Side-chain edits in a nanobody against glycine cleavage system H protein

Target, glycine cleavage system H protein from Gloeobacter violaceus: MALEYPEELKYLDSHEYLRVEGDTVVVGVTSYAVDQLGDIVFVSLPEEGDRINRGDSFGSIESVKAVEELYAPLSGTVLSVNTVAVEDPALIGSDPYGDGWLIKVRLADPADELGETMTAEEYRERVEG

Starting nanobody, numbered sequentially along the chain: EVQLVESGGGLVQAGGSLRLSCAASGFGNSYLVMDWYRQAPGKQRVVVASIFKKGIIEYSNSVKGRFTISRDNAKNTVYLQMNSLKPEDTAVYYCAAVLGVEAGEYEDYWGQGTQVTVSS

In silico complex, binder last:
């Protein structure tokens, strides 16, 4: 079964994706990350209003196999946290690009806050090539 | 019913100051963030300042050091003090609020806007 990498998203080497929606960015983990982790049993996320900085950990994700850090693809302030996914982490594994999103971040200056990211094609080549 | 009403706009000479107010009603202290946006003629609406319920304040680079956002929680009113105004600040200024509703969901509310015109 082939993993999907939506074309409209941007991707990181640490296996987070971002969906840019104006001055708000949705952050989650890729289908590749889900496949590598296996059964997700716990996620630790920041709180609404918390500041995150590009390159720093913003939380962690735990599976039956491993605990991994979640890395901020950008600097900004957390607007929203997916409390449904916190209460039911399996949602992250079953729908990573949809209902399994993790945080939404408000940017004050989007052009200056984004770091280096990959297209879907670049990411697919990196993780599958 | 949630309502946001901006006031304080007008015509001001370059180098001058203006204070905008945004009176909020219908949501009490339930907001996540309150923002000032502006839309210059022919441009997209962009955020210039934000104040989060937890007290974090953010400014766009174009207004840092000149604009100050603040909130009076007792009056549910957000202010934008605009100093050292430039003709480039000419725009319709909008107040916006984001309210949490359920399970990580939120709703955006917008005011009608107030015109700020900075003459040279």
């Amino acid at each position: 079964m082939a993993l999907e990498y939506p074309e409209e998203l941007k991707y990181l080497d640490s296996h987070e994706y971002l969906r840019v929606e104006g001055d708000t960015v949705v952050v989650g983990v890729t289908s590749y990350a889900v496949d590598q982790l296996g059964d997700i049993v716990f996620v630790s996320l920041p709180e609404e209003g918390d500041r995150i900085n590009r390159g720093d950990s913003f939380g962690s994700i735990e599976s039956v196999k491993a605990v991994e850090e979640l890395y901020a693809p950008l600097s900004g302030t957390v607007l929203s946290v997916n409390t449904v996914a916190v209460e039911d982490p399996a949602l992250i594994g079953s729908d990573p690009y949809g209902d399994g999103w993790l945080i939404k971040v408000r940017l004050a200056d989007p052009a200056d806050e984004l770091g280096e990211t990959m297209t879907a094609e670049e990411y697919r080549e990196r993780v599958e090539g | 019913e949630v309502q946001l009403v901006e006031s304080g706009g007008g015509l001001v000479q370059a180098g001058g100051s203006l204070r905008l107010s945004c009176a909020a009603s219908g949501f009490g202290n339930s907001y996540l963030v309150m923002d000032w946006y502006r839309q210059a003629p022919g441009k997209q609406r962009v955020v210039v300042a934000s104040i989060f319920k937890k007290g974090i304040i953010e400014y766009s680079n174009s207004v840092k050091g000149r604009f100050t956002i603040s909130r009076d929680n007792a009056k549910n009113t957000v202010y934008l003090q605009m100093n050292s105004l430039k003709p480039e600040d000419t725009a319709v200024y909008y107040c916006a609020a984001v309210l949490g509703v359920e399970a990580g969901e939120y709703e955006d509310y917008w005011g009608q806007g107030t015109q700020v015109t900075v003459s040279s």

Every structure described here, and every gain, loss or lack of change in binding, was computed rather than measured.

1. I56T+G100R came out ahead of the starting design in the prediction. In CDR2, I56 had only grazed the target, whereas threonine lay against target T77 and hydrogen-bonded to the backbone of target G49. In CDR3, arginine gave the previously unengaged position 100 a salt bridge to target E48. Binder K54 lost its own contacts with E48, and binder F52 gained one with target L79. Either new polar link may have helped, and the candidate became the reference with both edits.

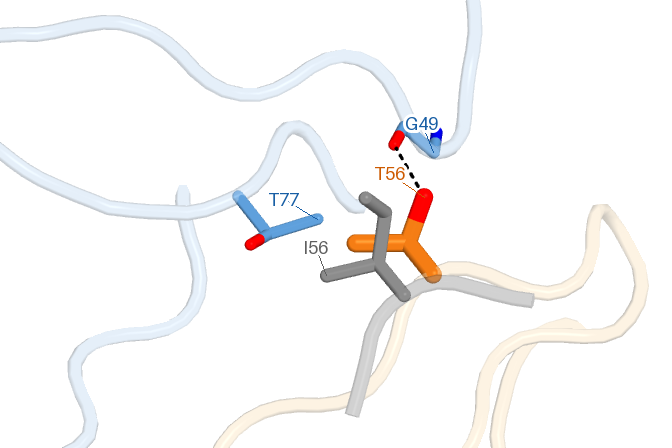
I56T beside target G49 and T77, with the old side chain gray, the new one orange and target residues blue. Each close-up shows one of several predicted models, with close polar atoms joined by dashes; only those that persist from model to model count as bonds in the text.

2. L32W+V98A was computed to be strongly unfavorable. Binder L32 in CDR1 and V98 in CDR3 had both rested against target L79, and the candidate could not be placed on the target with confidence. Tryptophan may have crowded this hydrophobic patch, or alanine may have left it underfilled.

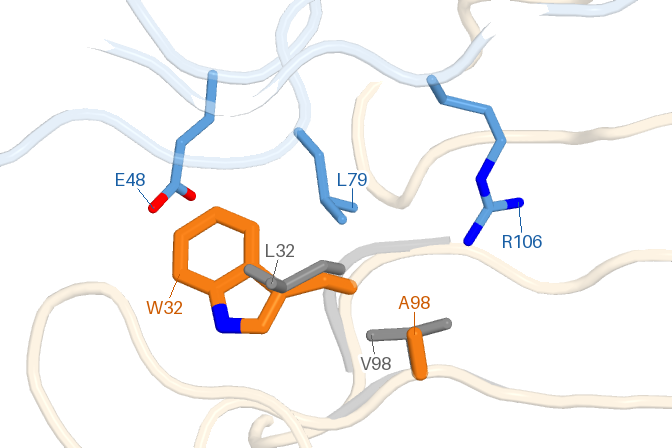
L32W+V98A laid onto the earlier design's pose, near target E48, L79 and R106.

3. With G104A alone, computed binding went down sharply. This CDR3 glycine had hydrogen-bonded through its backbone to target K104, and adding a methyl group left no reliable binding mode. The loop probably needed either the small size of glycine or a backbone conformation that other residues adopt poorly.

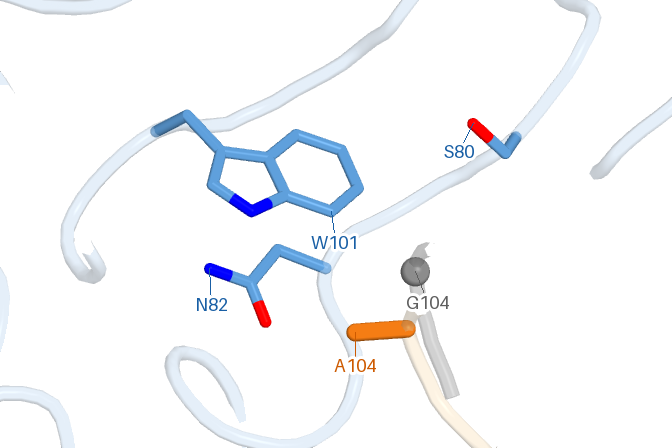
G104A with target S80, N82 and W101.

4. E58Q+A103V was expected to enhance affinity. In CDR2, E58 had formed a salt bridge with target R51 and a hydrogen bond with target T77. Glutamine hydrogen-bonded to both, and also met target A108 and bonded to the backbone of target R106, plausibly because an amide can donate hydrogen bonds as well as accept them. In CDR3, valine settled against target V84, where alanine had only brushed target T83. Both edits entered the reference, their separate contributions unknown.

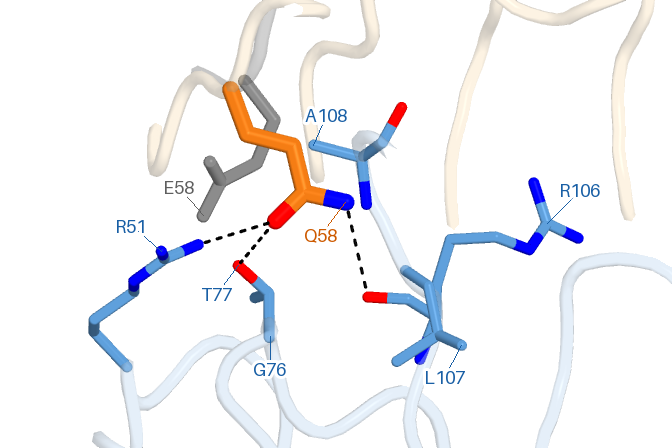
E58Q among target R51, T77, R106 and A108.

5. The modelled interaction became much weaker with Y106V. The CDR3 tyrosine had lain across target L79, S80 and K104, while valine made no lasting contact, presumably because it was too short to reach. Binder V98 gained contact with target L79, but this evidently did not compensate.

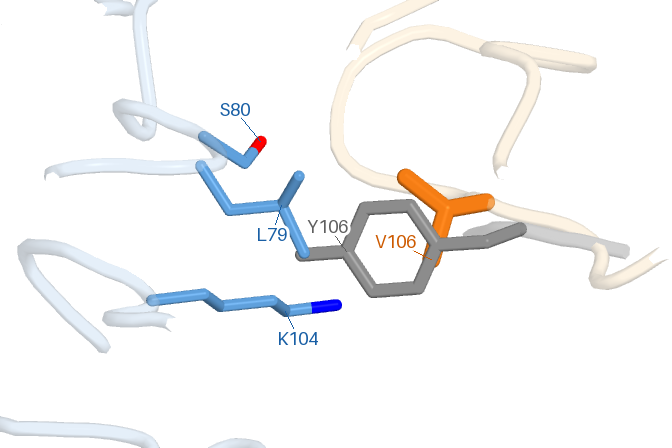
Y106V opposite target L79, S80 and K104.

6. T56H+V98D fell far behind in the prediction. Its placement on the target was uncertain, so only the old contacts offered clues. Histidine removed the small CDR2 side chain that had bonded to the backbone of target G49. Aspartate replaced a CDR3 valine at the edge of target R106, and may have put a poorly tolerated charge near hydrophobic target L79.

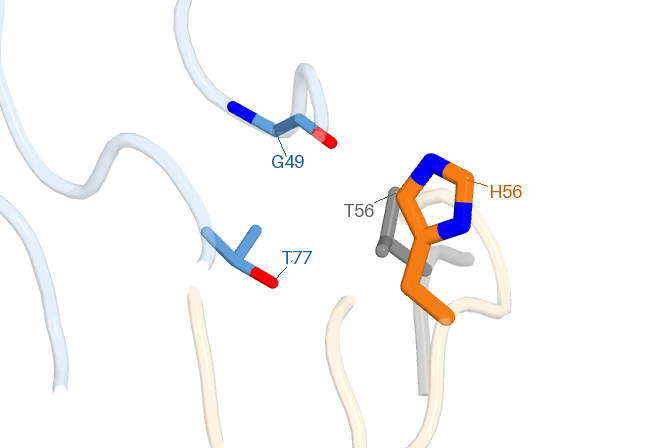
T56H next to target G49 and T77.

7. R100T+V103H was expected to reduce affinity. Threonine, short and neutral, lost the salt bridge to target E48 and found no other partner. Histidine only skimmed target V84 and W101, in place of valine's nonpolar packing on V84. Either of these CDR3 losses could have explained the decline.

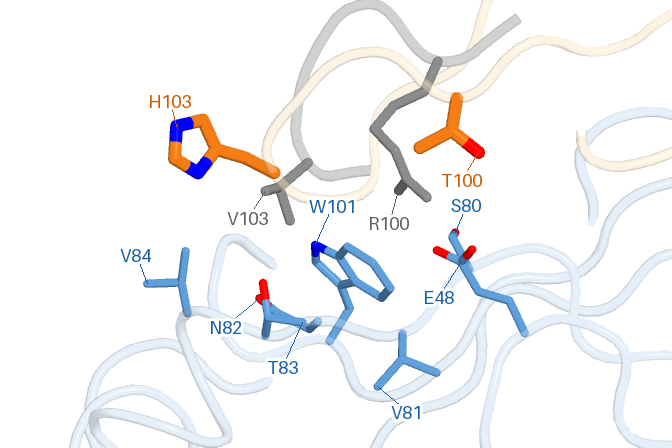
R100T+V103H with target residues including E48, V84 and W101.

8. Y106E made the modelled interaction much stronger. Glutamate gave up the tyrosine's contact with target L79, but still lay along target K104, now forming a salt bridge with it and a hydrogen bond with target S80. Taken with the valine result, this suggested that the CDR3 position needed enough length to reach the target and gained further from a charge complementary to the lysine. The edit was carried into the reference.

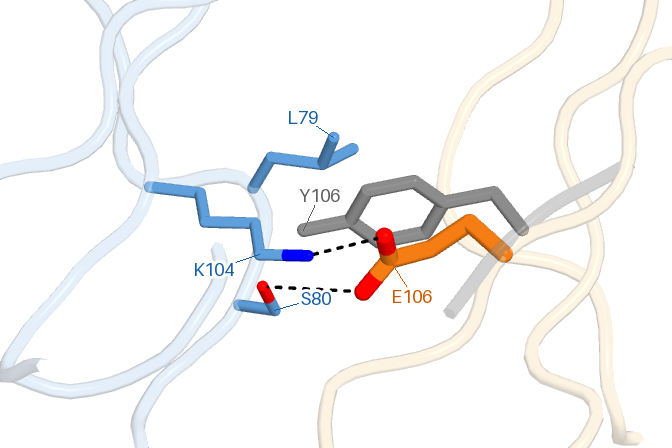
Y106E opposite target L79, S80 and K104.

9. Computed binding dropped steeply with V33E+Q58D. In CDR1, position 33 exchanged packing on target L79 for a salt bridge to target R106, already the partner of binder D35. In CDR2, aspartate paired with target R51 and kept the bond to T77, but missed the target's R106 backbone and A108. Framework N61 also stopped packing against target D109. The new ion pairs apparently did not repay the lost contacts and the cost of taking charges out of water.

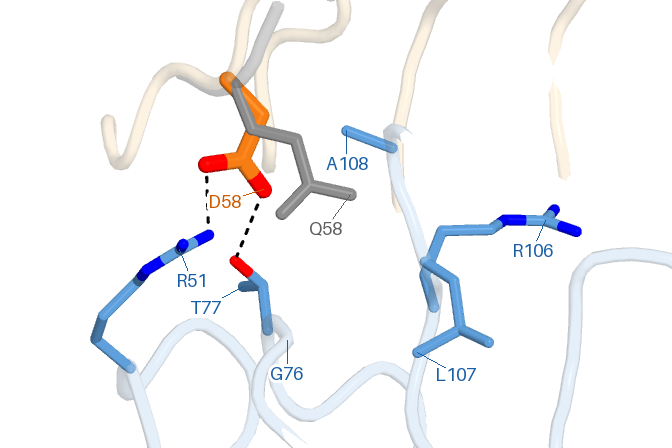
Q58D among target R51, T77, R106 and A108.

10. L32N was computed to be unfavorable. Asparagine in CDR1 still touched target L79 and added a hydrogen bond to its backbone, while binder E106 lost its packing against target K104. Leucine against leucine seemed the better match, although the change in CDR3 may also have contributed.

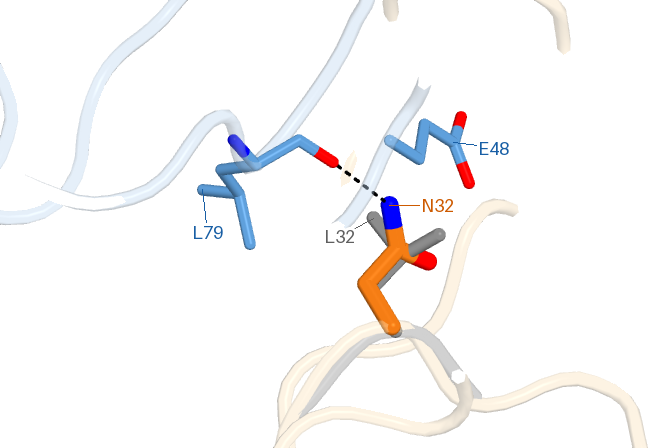
L32N near target E48 and L79.

11. L32F+D35T came out far behind the reference in the prediction. Phenylalanine leaned on target E48 instead of L79, and threonine kept only a marginal contact with target R106, where aspartate had made a salt bridge. Binder E106 again lost its packing on target K104. New contacts from binder V47 to target D23 and from binder R100 to target S80 did not make up the difference, and neither CDR1 edit could be blamed alone.

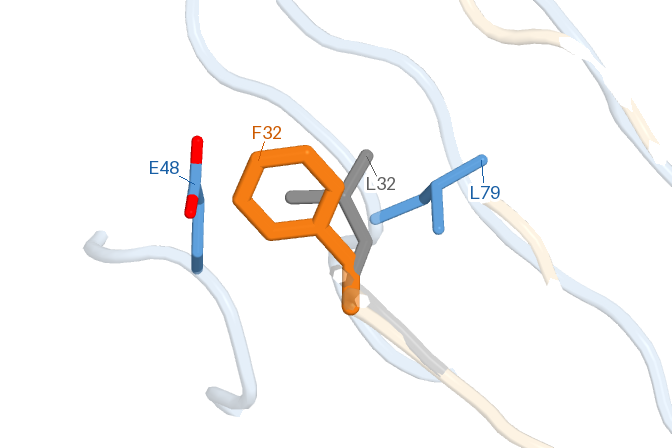
L32F near target E48 and L79.

12. The modelled interaction weakened with K54Y. The CDR2 lysine had formed salt bridges with target E47 and D50 while resting on G49, whereas tyrosine scarcely reached target E48. This acidic stretch appeared to prefer a flexible, positively charged side chain to a neutral ring.

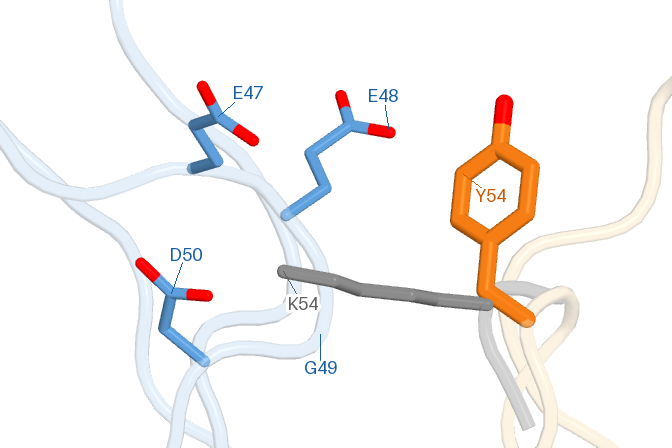
K54Y facing target E47, E48, G49 and D50.

13. D35H+Q58W was expected to reduce affinity greatly. No dependable pose emerged. The edits removed the CDR1 carboxylate that had paired with target R106 and the CDR2 amide that had bonded to target R51, T77 and the R106 backbone. Either loss, or the bulk of tryptophan, could have been responsible.

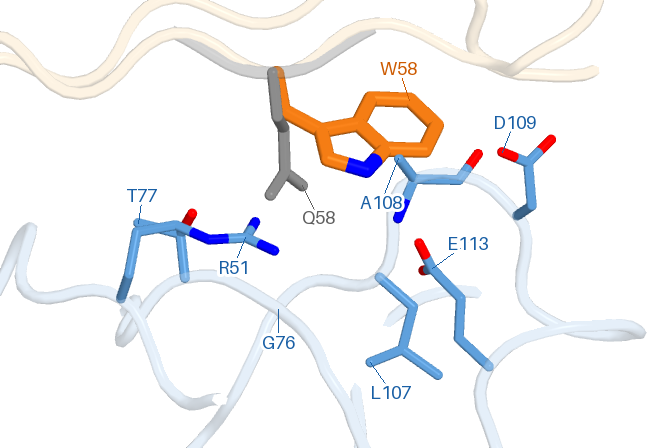
Q58W laid onto the earlier design's pose, near target R51, T77, A108 and D109.

14. With Q58E+E107K, computed binding went down. Returning CDR2 position 58 to glutamate restored the salt bridge to target R51 and kept the bond to T77, but gave up the target's R106 backbone and A108. CDR3 position 107 had no stable contact before or after. The contacts therefore pointed to position 58, though an indirect effect of the charge reversal remained possible.

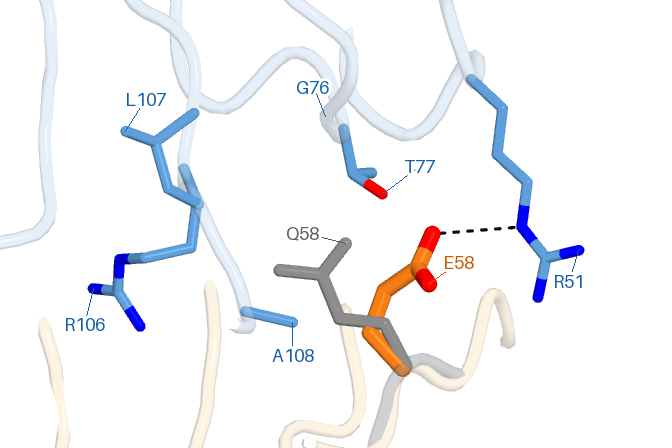
Q58E among target R51, T77, R106 and A108.

15. V103M left computed binding about level. Methionine in CDR3 spread over target N82, V84 and W101, where valine had met only V84, but binder E106 lost its hydrogen bond to target S80. The gain and loss may have cancelled, and the reference kept valine.

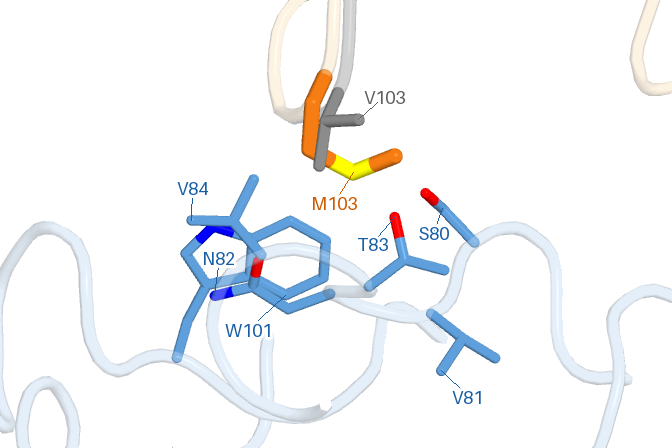
V103M beside target N82, V84 and W101.

16. D35R was computed to be highly unfavorable. The candidate had no trustworthy placement on the target. The edit put a positive charge in CDR1 where aspartate had paired with target R106, so attraction probably turned to repulsion, perhaps with crowding from the longer side chain. Unlike the earlier paired edits, this one isolated the sensitivity of position 35.

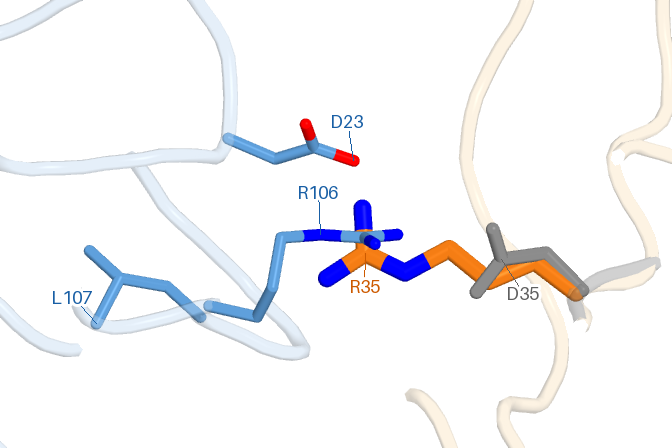
D35R laid onto the earlier design's pose, near target D23, R106 and L107.

17. F52E+G104W made the modelled interaction far weaker. How the candidate would sit on the target was unresolved. In CDR2, a carboxylate replaced the ring that had covered target T77, L79 and R106. In CDR3, tryptophan replaced the glycine whose backbone had bonded to target K104. Since even alanine had been poorly tolerated there, G104W may have sufficed, leaving the cost of F52E unknown.

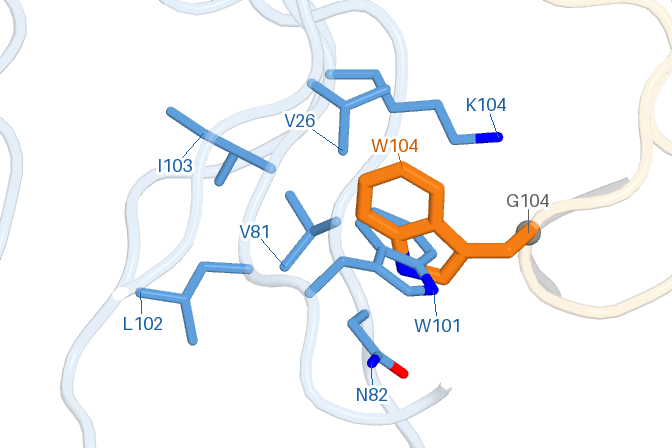
G104W laid onto the earlier design's pose, near target V81, N82, W101 and K104.

18. Q58E+E105D came out behind in the prediction. Glutamate in CDR2 again engaged target R51 and T77 but not the R106 backbone or A108. Neither acid at CDR3 position 105 held a contact, and binder V103 gained packing on target N82. A repeated decline with a different accompanying edit strengthened the inference that glutamine suited position 58 better.

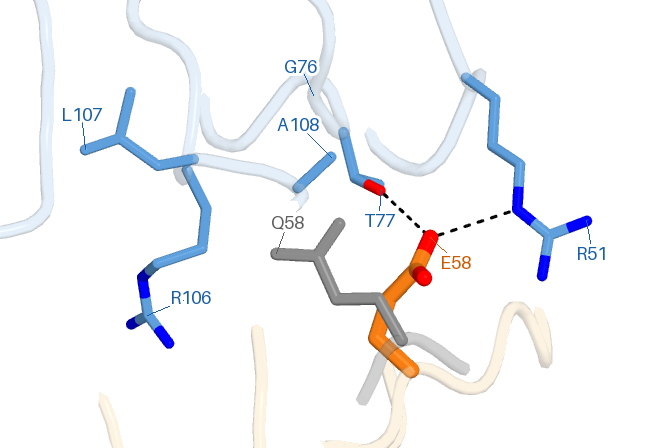
Q58E with target R51, T77, R106 and A108.

The best design overall was candidate 8, which carried I56T+E58Q+G100R+A103V+Y106E. It came out far ahead of the starting nanobody in the prediction, and its interface was modelled with confidence.

Final sequence: EVQLVESGGGLVQAGGSLRLSCAASGFGNSYLVMDWYRQAPGKQRVVVASIFKKGTIQYSNSVKGRFTISRDNAKNTVYLQMNSLKPEDTAVYYCAAVLRVEVGEEEDYWGQGTQVTVSS

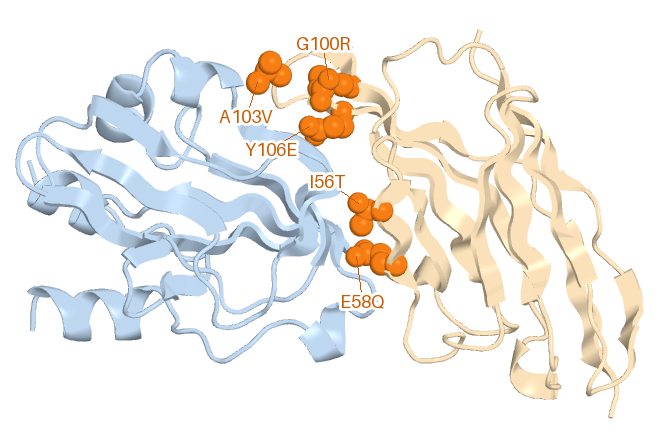
The whole final complex, with the target pale blue, the binder pale orange and side chains that differ from the start as orange spheres.

Against this target, the predictions favored a nonpolar patch surrounded by matched charges. Binder L32, V33 and F52 covered target L79, while valine or methionine at binder position 103 served about equally against target V84. Positive side chains at binder positions 54 and 100 met the target's acidic E47, E48 and D50. Negative ones at binder positions 35 and 106 met target R106 and K104, respectively, and Y106E was the only edit to raise computed binding when tried alone.

Neutral hydrogen bonds completed the favored interface. Binder T56 reached the backbone of target G49, binder Q58 reached target R51, T77 and the R106 backbone, and the unedited framework residues Y37 and N61 reached target D23 and D109. Support for the choices at binder positions 33, 52, 56, 58 and 100 came only from contacts and paired edits.

The predictions argued against giving binder G104 a side chain, reversing the charge at 35, replacing the lysine at 54 with a neutral ring, shortening 106 to valine or making 32 polar. Candidates with an aromatic residue at 32 or an acid at 58 also fell behind, though always with another edit present. An added salt bridge or hydrogen bond did not ensure a predicted gain when it came at the expense of existing contacts.